Shaping a minibinder against an XRE family transcriptional regulator

Target sequence: MKQLTTAQKQREILANNLNELLELKRKTQADVIRDTGFAEATVRSWFSGEKYPRLDKIQALADYFNVPRSRITEEQIDGMLKVSQLVSIPIIGDIACGDPITAVENIQGYRDEAADTLPTGNLFYLHCKGNSMAPTIPNGAYVLIRQQPDVEDGEIAAVLVNGDTEATLKRVKRQGSLVMLMPDNQSYDPYVVTPDNPARILGKALKMSADL

Starting binder, 72 residues: DIYREALRALKRLIKEDIEGAKEVLEILEKRKEEVYEKLRSNPESSKEDRRLFFMLFKLTIVLFMDIEEAEQ

Structure prediction before any mutation:
């Protein structure tokens, strides 16, 4: 059994990324050698994991493949840069984030997600209306929710408040038996959960995305 | 609003006829799943179907939890 050093691991990561980029960009090592002008033995040593290029060579390769340097140097373990299949997640409605002003619903469409990045469970998007979770979740962001009955301390949840009549986004803070529903925007008031002011978890906010 | 009226009616039903409330929950859960599958399979799904799903989603969570509490 062979244990890789940190340097060997970094060389292996870079080599794997470069070989993936050949496939994605429909190039060969010969193309890279010809098009960059680098010495053949040098280029082959990068693709085999024998040597690690200096920063200026990494930048040249990034420019050649039209990718950021991180695509070459960093391990691709989360799958964000490699998508094998897309799944469309429905946007099912708006959620109040402190914006009381519009009755006009902008409930349209779907948001595509890489299937291998999604957890199991019942997933849907909500469209955030207002700034009560700013700067974390800005107005107009889409928030991916997984249906679940509870969340851990400090996590963001879709919750029902006001006698189960109002759905909103809040950060759940727990201290002993005390539960607080916290807006991330300090201009808004927290909710203290009591028998006279109950709250119910609809699901966990997993991620957000916004169109700029 | 339809959601608030349904919510009040279901909370009353739990107090008056918990076995009836359980039967309603099963019906709503089935309907929720049907509407969700419609949303996933039809990218031009109606605004009404999305509103219906979100209403059913909220109602079924509330009904389930209130039944659990009443039976403790």

The site is mostly strands, with a hydrophobic stretch (target P90, I92, F124, L126, L202), Y110 at one edge and the charged D164 and R200 at another. The binder lays helix 3 across it, helped by helices 1 and 2 and the loop before helix 3. Below, residues numbered above 72 are the target's and the rest are the binder's.

All structures and binding outcomes here are computed, and none is measured. Each variant is built on, and compared with, the best design so far, which I call the working design.

Variant 1. N42→K changes a loop residue whose backbone hydrogen-bonds to target Y110. When it comes to this mutation, predicted binding stays about where it was. K42 only grazes Y110, so that bond seems to matter little. N42 stays.

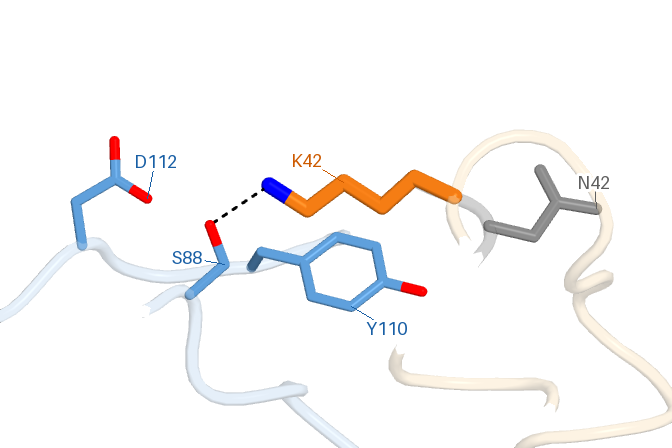
N42→K near target S88, Y110 and D112, with the old side chain gray, the new one orange and the target's residues blue. Only one of the repeated predictions is pictured each time, with dashes for its possible hydrogen bonds; only those that persist from model to model count as bonds in the text.

Variant 2. F57→D replaces a helix 3 ring lying against target F124, Q147 and L202. This variant is predicted to leave the binder far less able to bind. No reliable pose emerges, probably because burying a carboxylate among greasy side chains is costly. It is dropped.

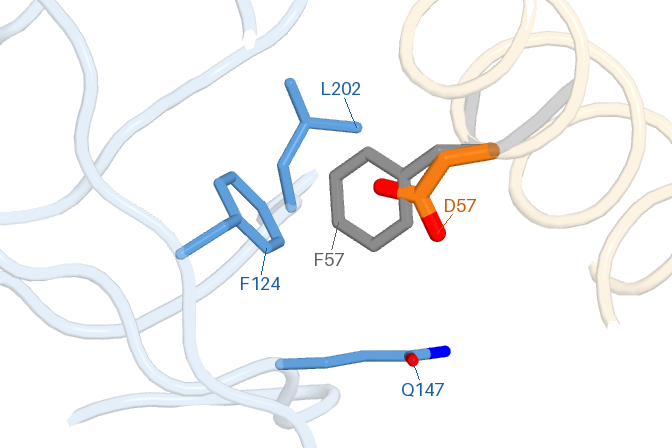
F57→D overlaid on the earlier pose, with target F124, Q147 and L202.

Variant 3. V62→N alters a helix 3 residue resting against target D164 and R200. The binder with N62 badly underperforms the working design in the prediction, and cannot be placed with confidence. Despite its charged neighbours, this spot may need a compact nonpolar group. V62 stays.

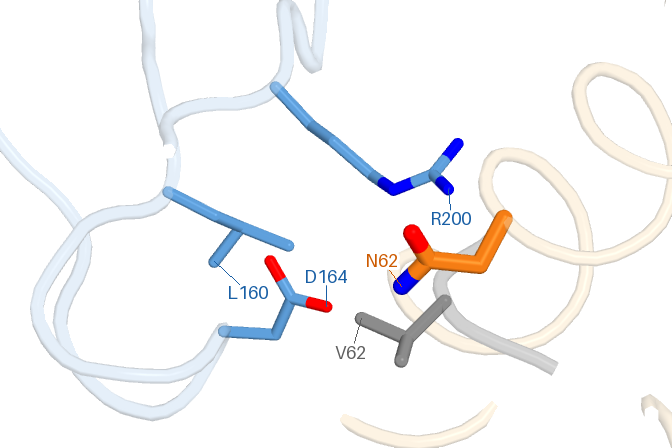
V62→N beside target L160, D164 and R200.

Variant 4. R4→K, N42→V and R50→N come together. R4 touches target T165, N42 bonds to Y110, and R50, in helix 3, bonds to the I91 and G109 backbones while lying along I92, I107 and Q108. Adding these should make predicted binding much weaker. The pose is uncertain. R50 has the most to lose, but its effect isn't isolated, and none is kept.

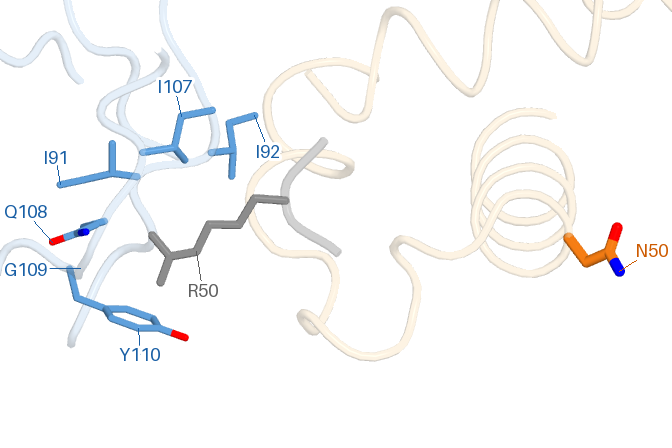
R50→N overlaid on the earlier pose, with target I91, I92 and I107 through Y110.

Variant 5. R50→I, I61→V and V62→A all fall in helix 3, where R50 bonds to the target backbone, I61 touches L202, and V62 meets D164 and R200. It seems from the modelling that this variant binds far less strongly than the working design. With no dependable pose, the cause stays open, and the set is discarded.

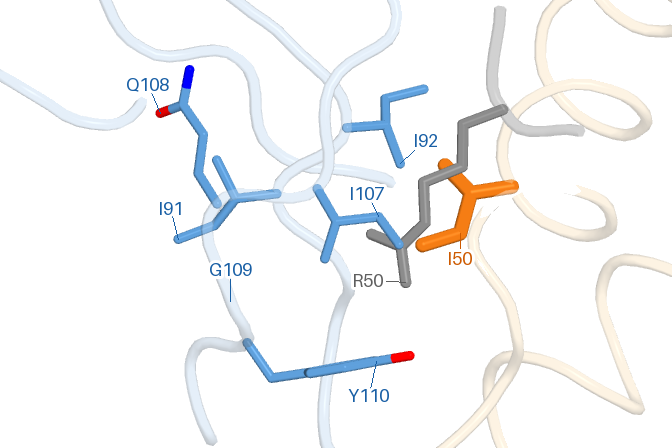
R50→I with target I91, I92 and I107 through Y110.

Variant 6. I61→V, now alone, trims one carbon from the side chain touching target L202. This variant is predicted to bind more avidly than the working design. V61 still touches L202, so the contacts don't explain the gain. It does suggest the other two mutations sank variant 5. V61 is carried forward.

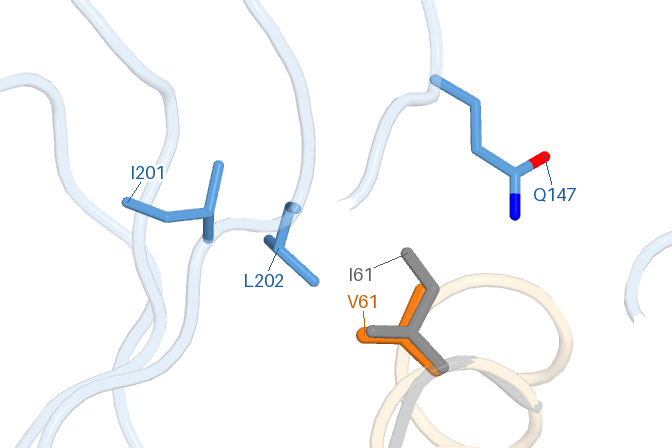
I61→V near target Q147, I201 and L202, with the old binder overlaid on the new pose.

Variant 7. F57→V shrinks the residue lying against target F124, Q147 and L202. Here, predicted binding gets better. V57 touches only F124, and the binder shifts: Y36 reaches target N122 and R40 bonds to the S88 backbone, while Y3 leaves T165 and the L39 and N42 backbones release Y110. A smaller group may let the helix settle without aspartate's buried charge. V57 is kept.

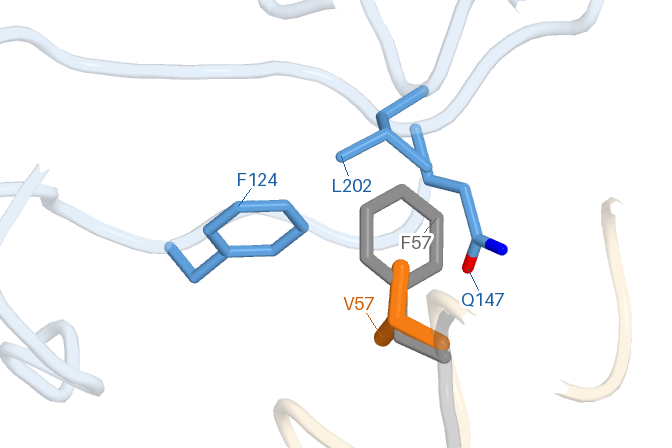
F57→V near target F124, Q147 and L202, with the old binder overlaid on the new pose.

Variant 8. N42→D, P43→R and M65→E are combined. N42 now has no steady contact, its loop neighbour P43 touches target S88 and Y110, and M65, in helix 3, leans on R200. This variant is predicted to leave the binder better able to bind. R43 bonds to S88 and forms a salt bridge with D112, E65 forms one with R200, and D42, L39 and S45 bond to Y110. Complementary charges plausibly help, though no mutation can be credited alone. All three are kept.

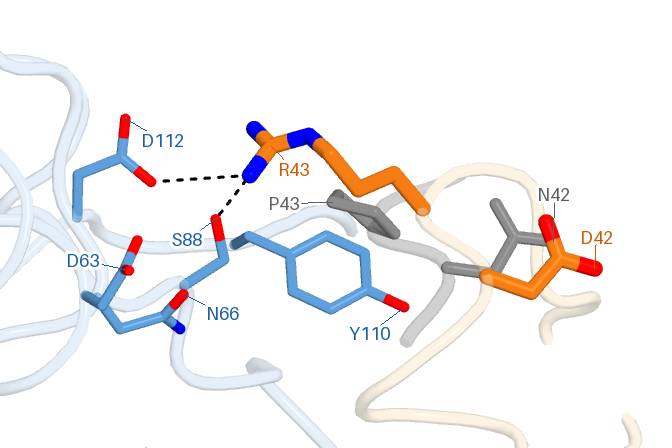
P43→R and N42→D with target S88, Y110 and D112.

Variant 9. V62→R revisits the valine against target D164 and R200. The binder with R62 is computed to fall far short of the working design. The arginine sits near the equally positive R200, and binder L7 and K11 lose hold of D164. Repulsion may contribute, but neutral asparagine also fares badly, suggesting a need for valine's shape and nonpolar character. V62 stays.

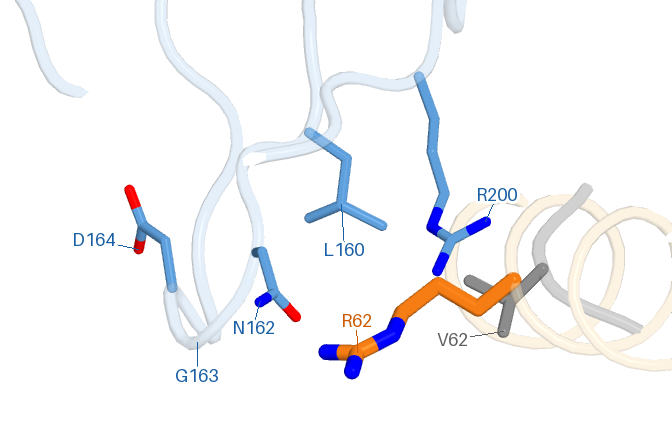
V62→R among target L160, D164 and R200.

Variant 10. L39→F, K47→V and E65→M are next. L39, in helix 2, touches target P90 and bonds through its backbone to Y110; K47, in helix 3, has no steady partner; E65 pairs with R200. Adding these is expected to make binding much weaker. F39 reaches I92 and V47 skims I107 and Q108, but the salt bridge from position 65 goes, and R40 loses S88 and P90. Either loss could matter. The set is dropped.

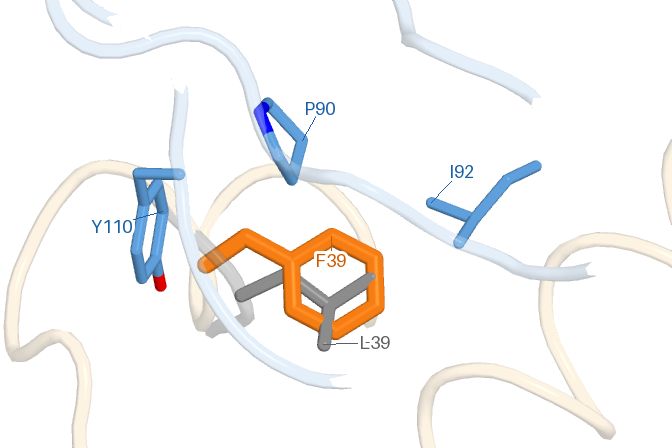
L39→F near target P90, I92 and Y110, with the old binder overlaid on the new pose.

Variant 11. K32→N, R43→Q and V62→P affect a helix 2 hydrogen bond to target Q147, the loop's hold on S88, Y110 and D112, and the contact with D164 and R200. It seems, by prediction, that this variant binds far less strongly than the working design. No trustworthy pose results. Proline inside helix 3 is a natural suspect, though not isolated. None is kept.

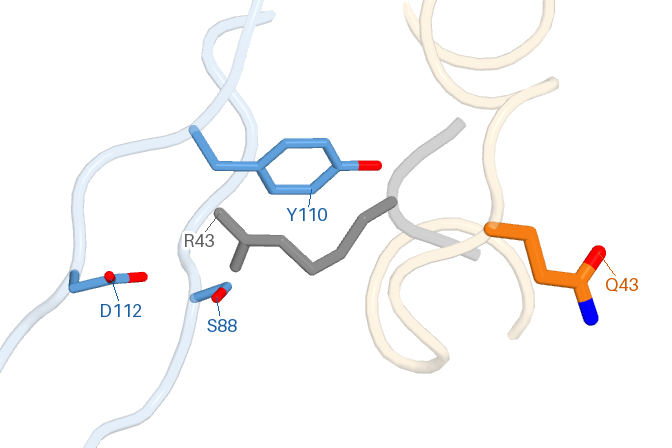
R43→Q overlaid on the earlier pose, with target S88, Y110 and D112.

Variant 12. R43→K changes the residue that bonds to target S88, touches Y110 and pairs with D112. This variant is predicted to bind about as well as the working design. K43 keeps S88 and Y110 but not the salt bridge, which therefore looks dispensable. R43 remains.

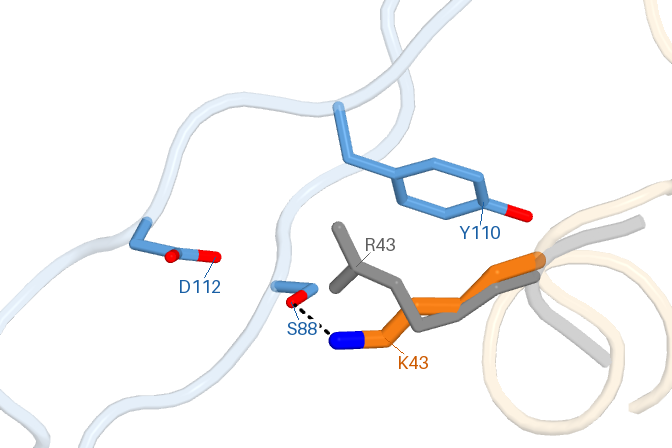
R43→K with target S88, Y110 and D112.

Variant 13. K11→G, L39→A and R43→K alter a helix 1 salt bridge to target D164, the contact with P90, and the loop's hold on S88, Y110 and D112. With these, predicted binding gets worse. G11 has no steady contact, A39 loses P90, and K43 merely brushes Y110. Since K43 alone is neutral, the two truncations are likelier causes. All are dropped.

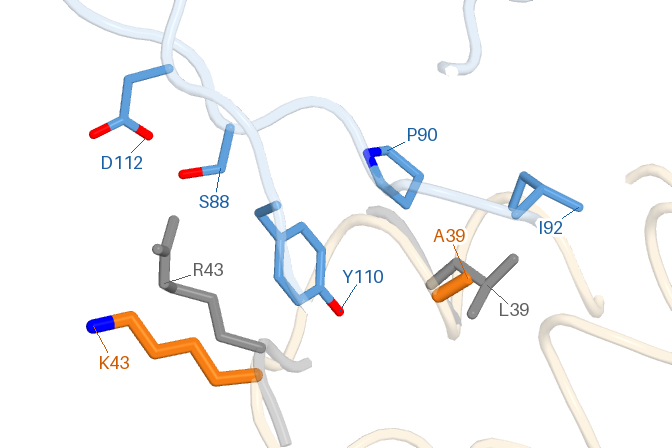
R43→K and L39→A with target S88, P90, I92, Y110 and D112.

Variant 14. Y36→V, S45→I and R50→N are combined. Y36, in helix 2, lies against target N122 and bonds to the L123 backbone; S45, in the loop, bonds to Y110; R50 holds I91 and I92. This variant is predicted to leave the binder far less able to bind. N50 keeps both partners and I45 lies along Q108 to Y110, but V36 makes no steady contact. Losing the tyrosine may be the main cost, though that isn't tested separately. The set is discarded.

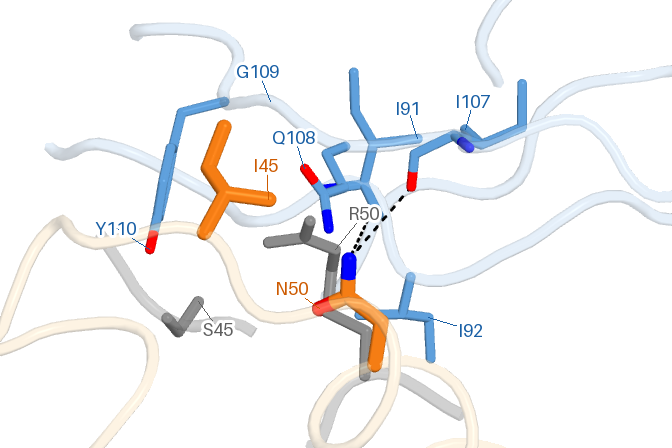
R50→N and S45→I with target I91, I92 and I107 through Y110.

Variant 15. R43→K, R50→H and F54→W change the contacts with target S88, Y110 and D112, with I91 and I92, and, from helix 3, with I92 and L126, respectively. This binder roughly matches the working design in predicted binding. H50 adds P90, Q108 and Y110, and W54 adds F124, A167 and L202, while K43 hardly reaches Y110. There seems to be room for these rings, but with no net gain they aren't kept.

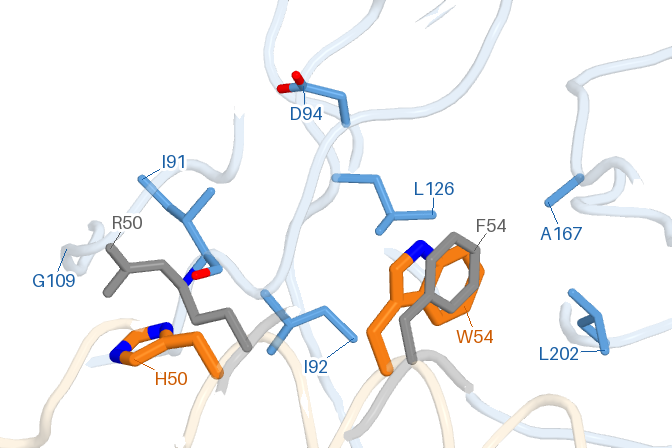
F54→W and R50→H with target I91, I92, L126, A167 and L202.

Variant 16. L39→F, alone this time, enlarges the residue against target P90. Adding it should make predicted binding weaker. F39 gains packing with I92 and Y110, but binder R40 again loses S88 and P90, so the ring may displace a useful neighbour. The drop is smaller than in variant 10, hinting that V47 or M65 also hurts there. L39 stays.

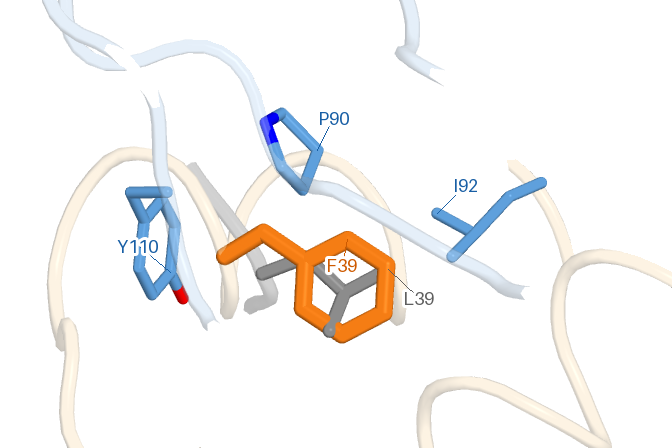
L39→F with target P90, I92 and Y110.

Variant 17. L7→T changes a helix 1 residue touching target D164. It seems that this variant binds about as strongly as the working design in the prediction. T7 has no steady contact, suggesting leucine contributes little. L7 remains.

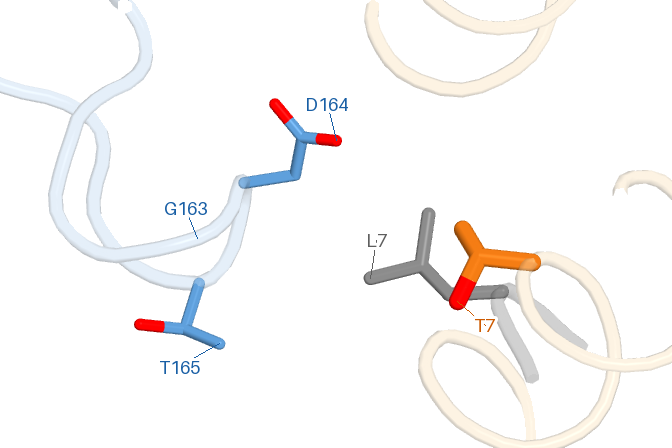
L7→T near target G163, D164 and T165.

Variant 18. E33→Q, R50→F and R51→Q come together. E33, in helix 2, has no steady partner, R50 bonds to the target I91 backbone and touches I92, and R51 only grazes I92. This variant is predicted to bind more avidly than the working design. F50 spreads over P90 to I92 and Q108 to Y110, Q33 bonds to N122, and Q51 skims Q108, while S45 loses its Y110 bond. Broad nonpolar packing may outweigh arginine's hydrogen bond, but the credit is shared. All three are kept.

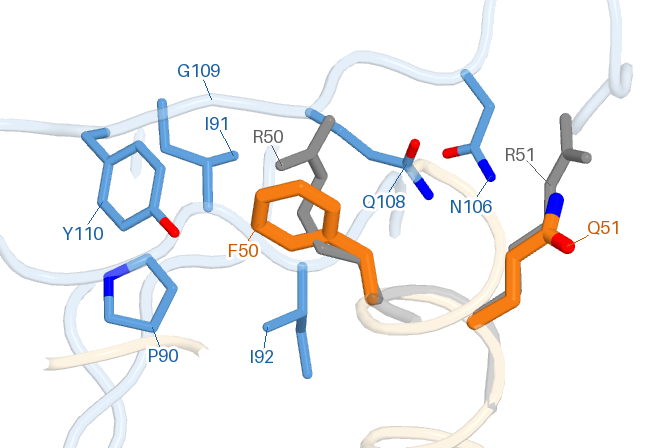
R50→F and R51→Q with target P90, I91, I92, Q108, G109 and Y110.

Variant 18 is the best overall, with a confidently modelled interface and predicted binding far better than the start. It carries E33→Q, N42→D, P43→R, R50→F, R51→Q, F57→V, I61→V and M65→E.

Final binder: DIYREALRALKRLIKEDIEGAKEVLEILEKRKQEVYEKLRSDRESSKEDFQLFFMLVKLTVVLFEDIEEAEQ

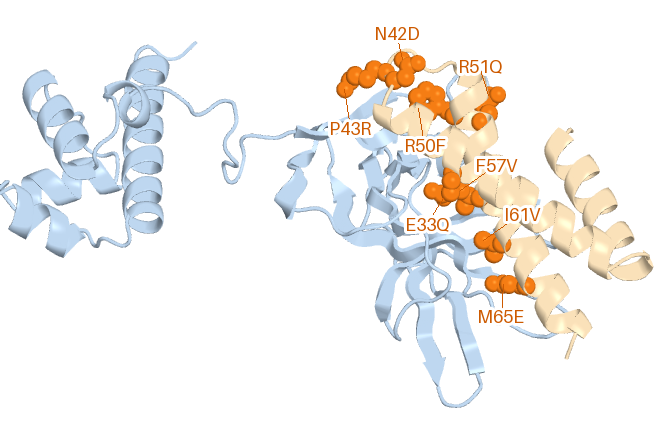
The final complex, target pale blue and binder pale orange, with side chains that differ from the start as orange spheres.

So what does this target want? The predictions favor a largely nonpolar face on binder helix 3, with aromatics at 50, 53 and 54 around target I92 and compact valines at 57, 61 and 62. Valine wins outright at 57 and 61, and every variant that replaces V62 fares far worse.

Around that core, the favored design has Y36 against target L123, L39 against P90, R40 reaching S88, arginine or lysine at 43 beside Y110, K11 facing D164, and E65 and D66 facing R200. These rest on thinner evidence, since most change only in combination or not at all. Positions 7 and 42 look more forgiving.

The predictions disfavor aspartate at 57, asparagine or arginine at 62, and phenylalanine at 39. A larger side chain appears worthwhile only where it fits without costing its neighbours their contacts.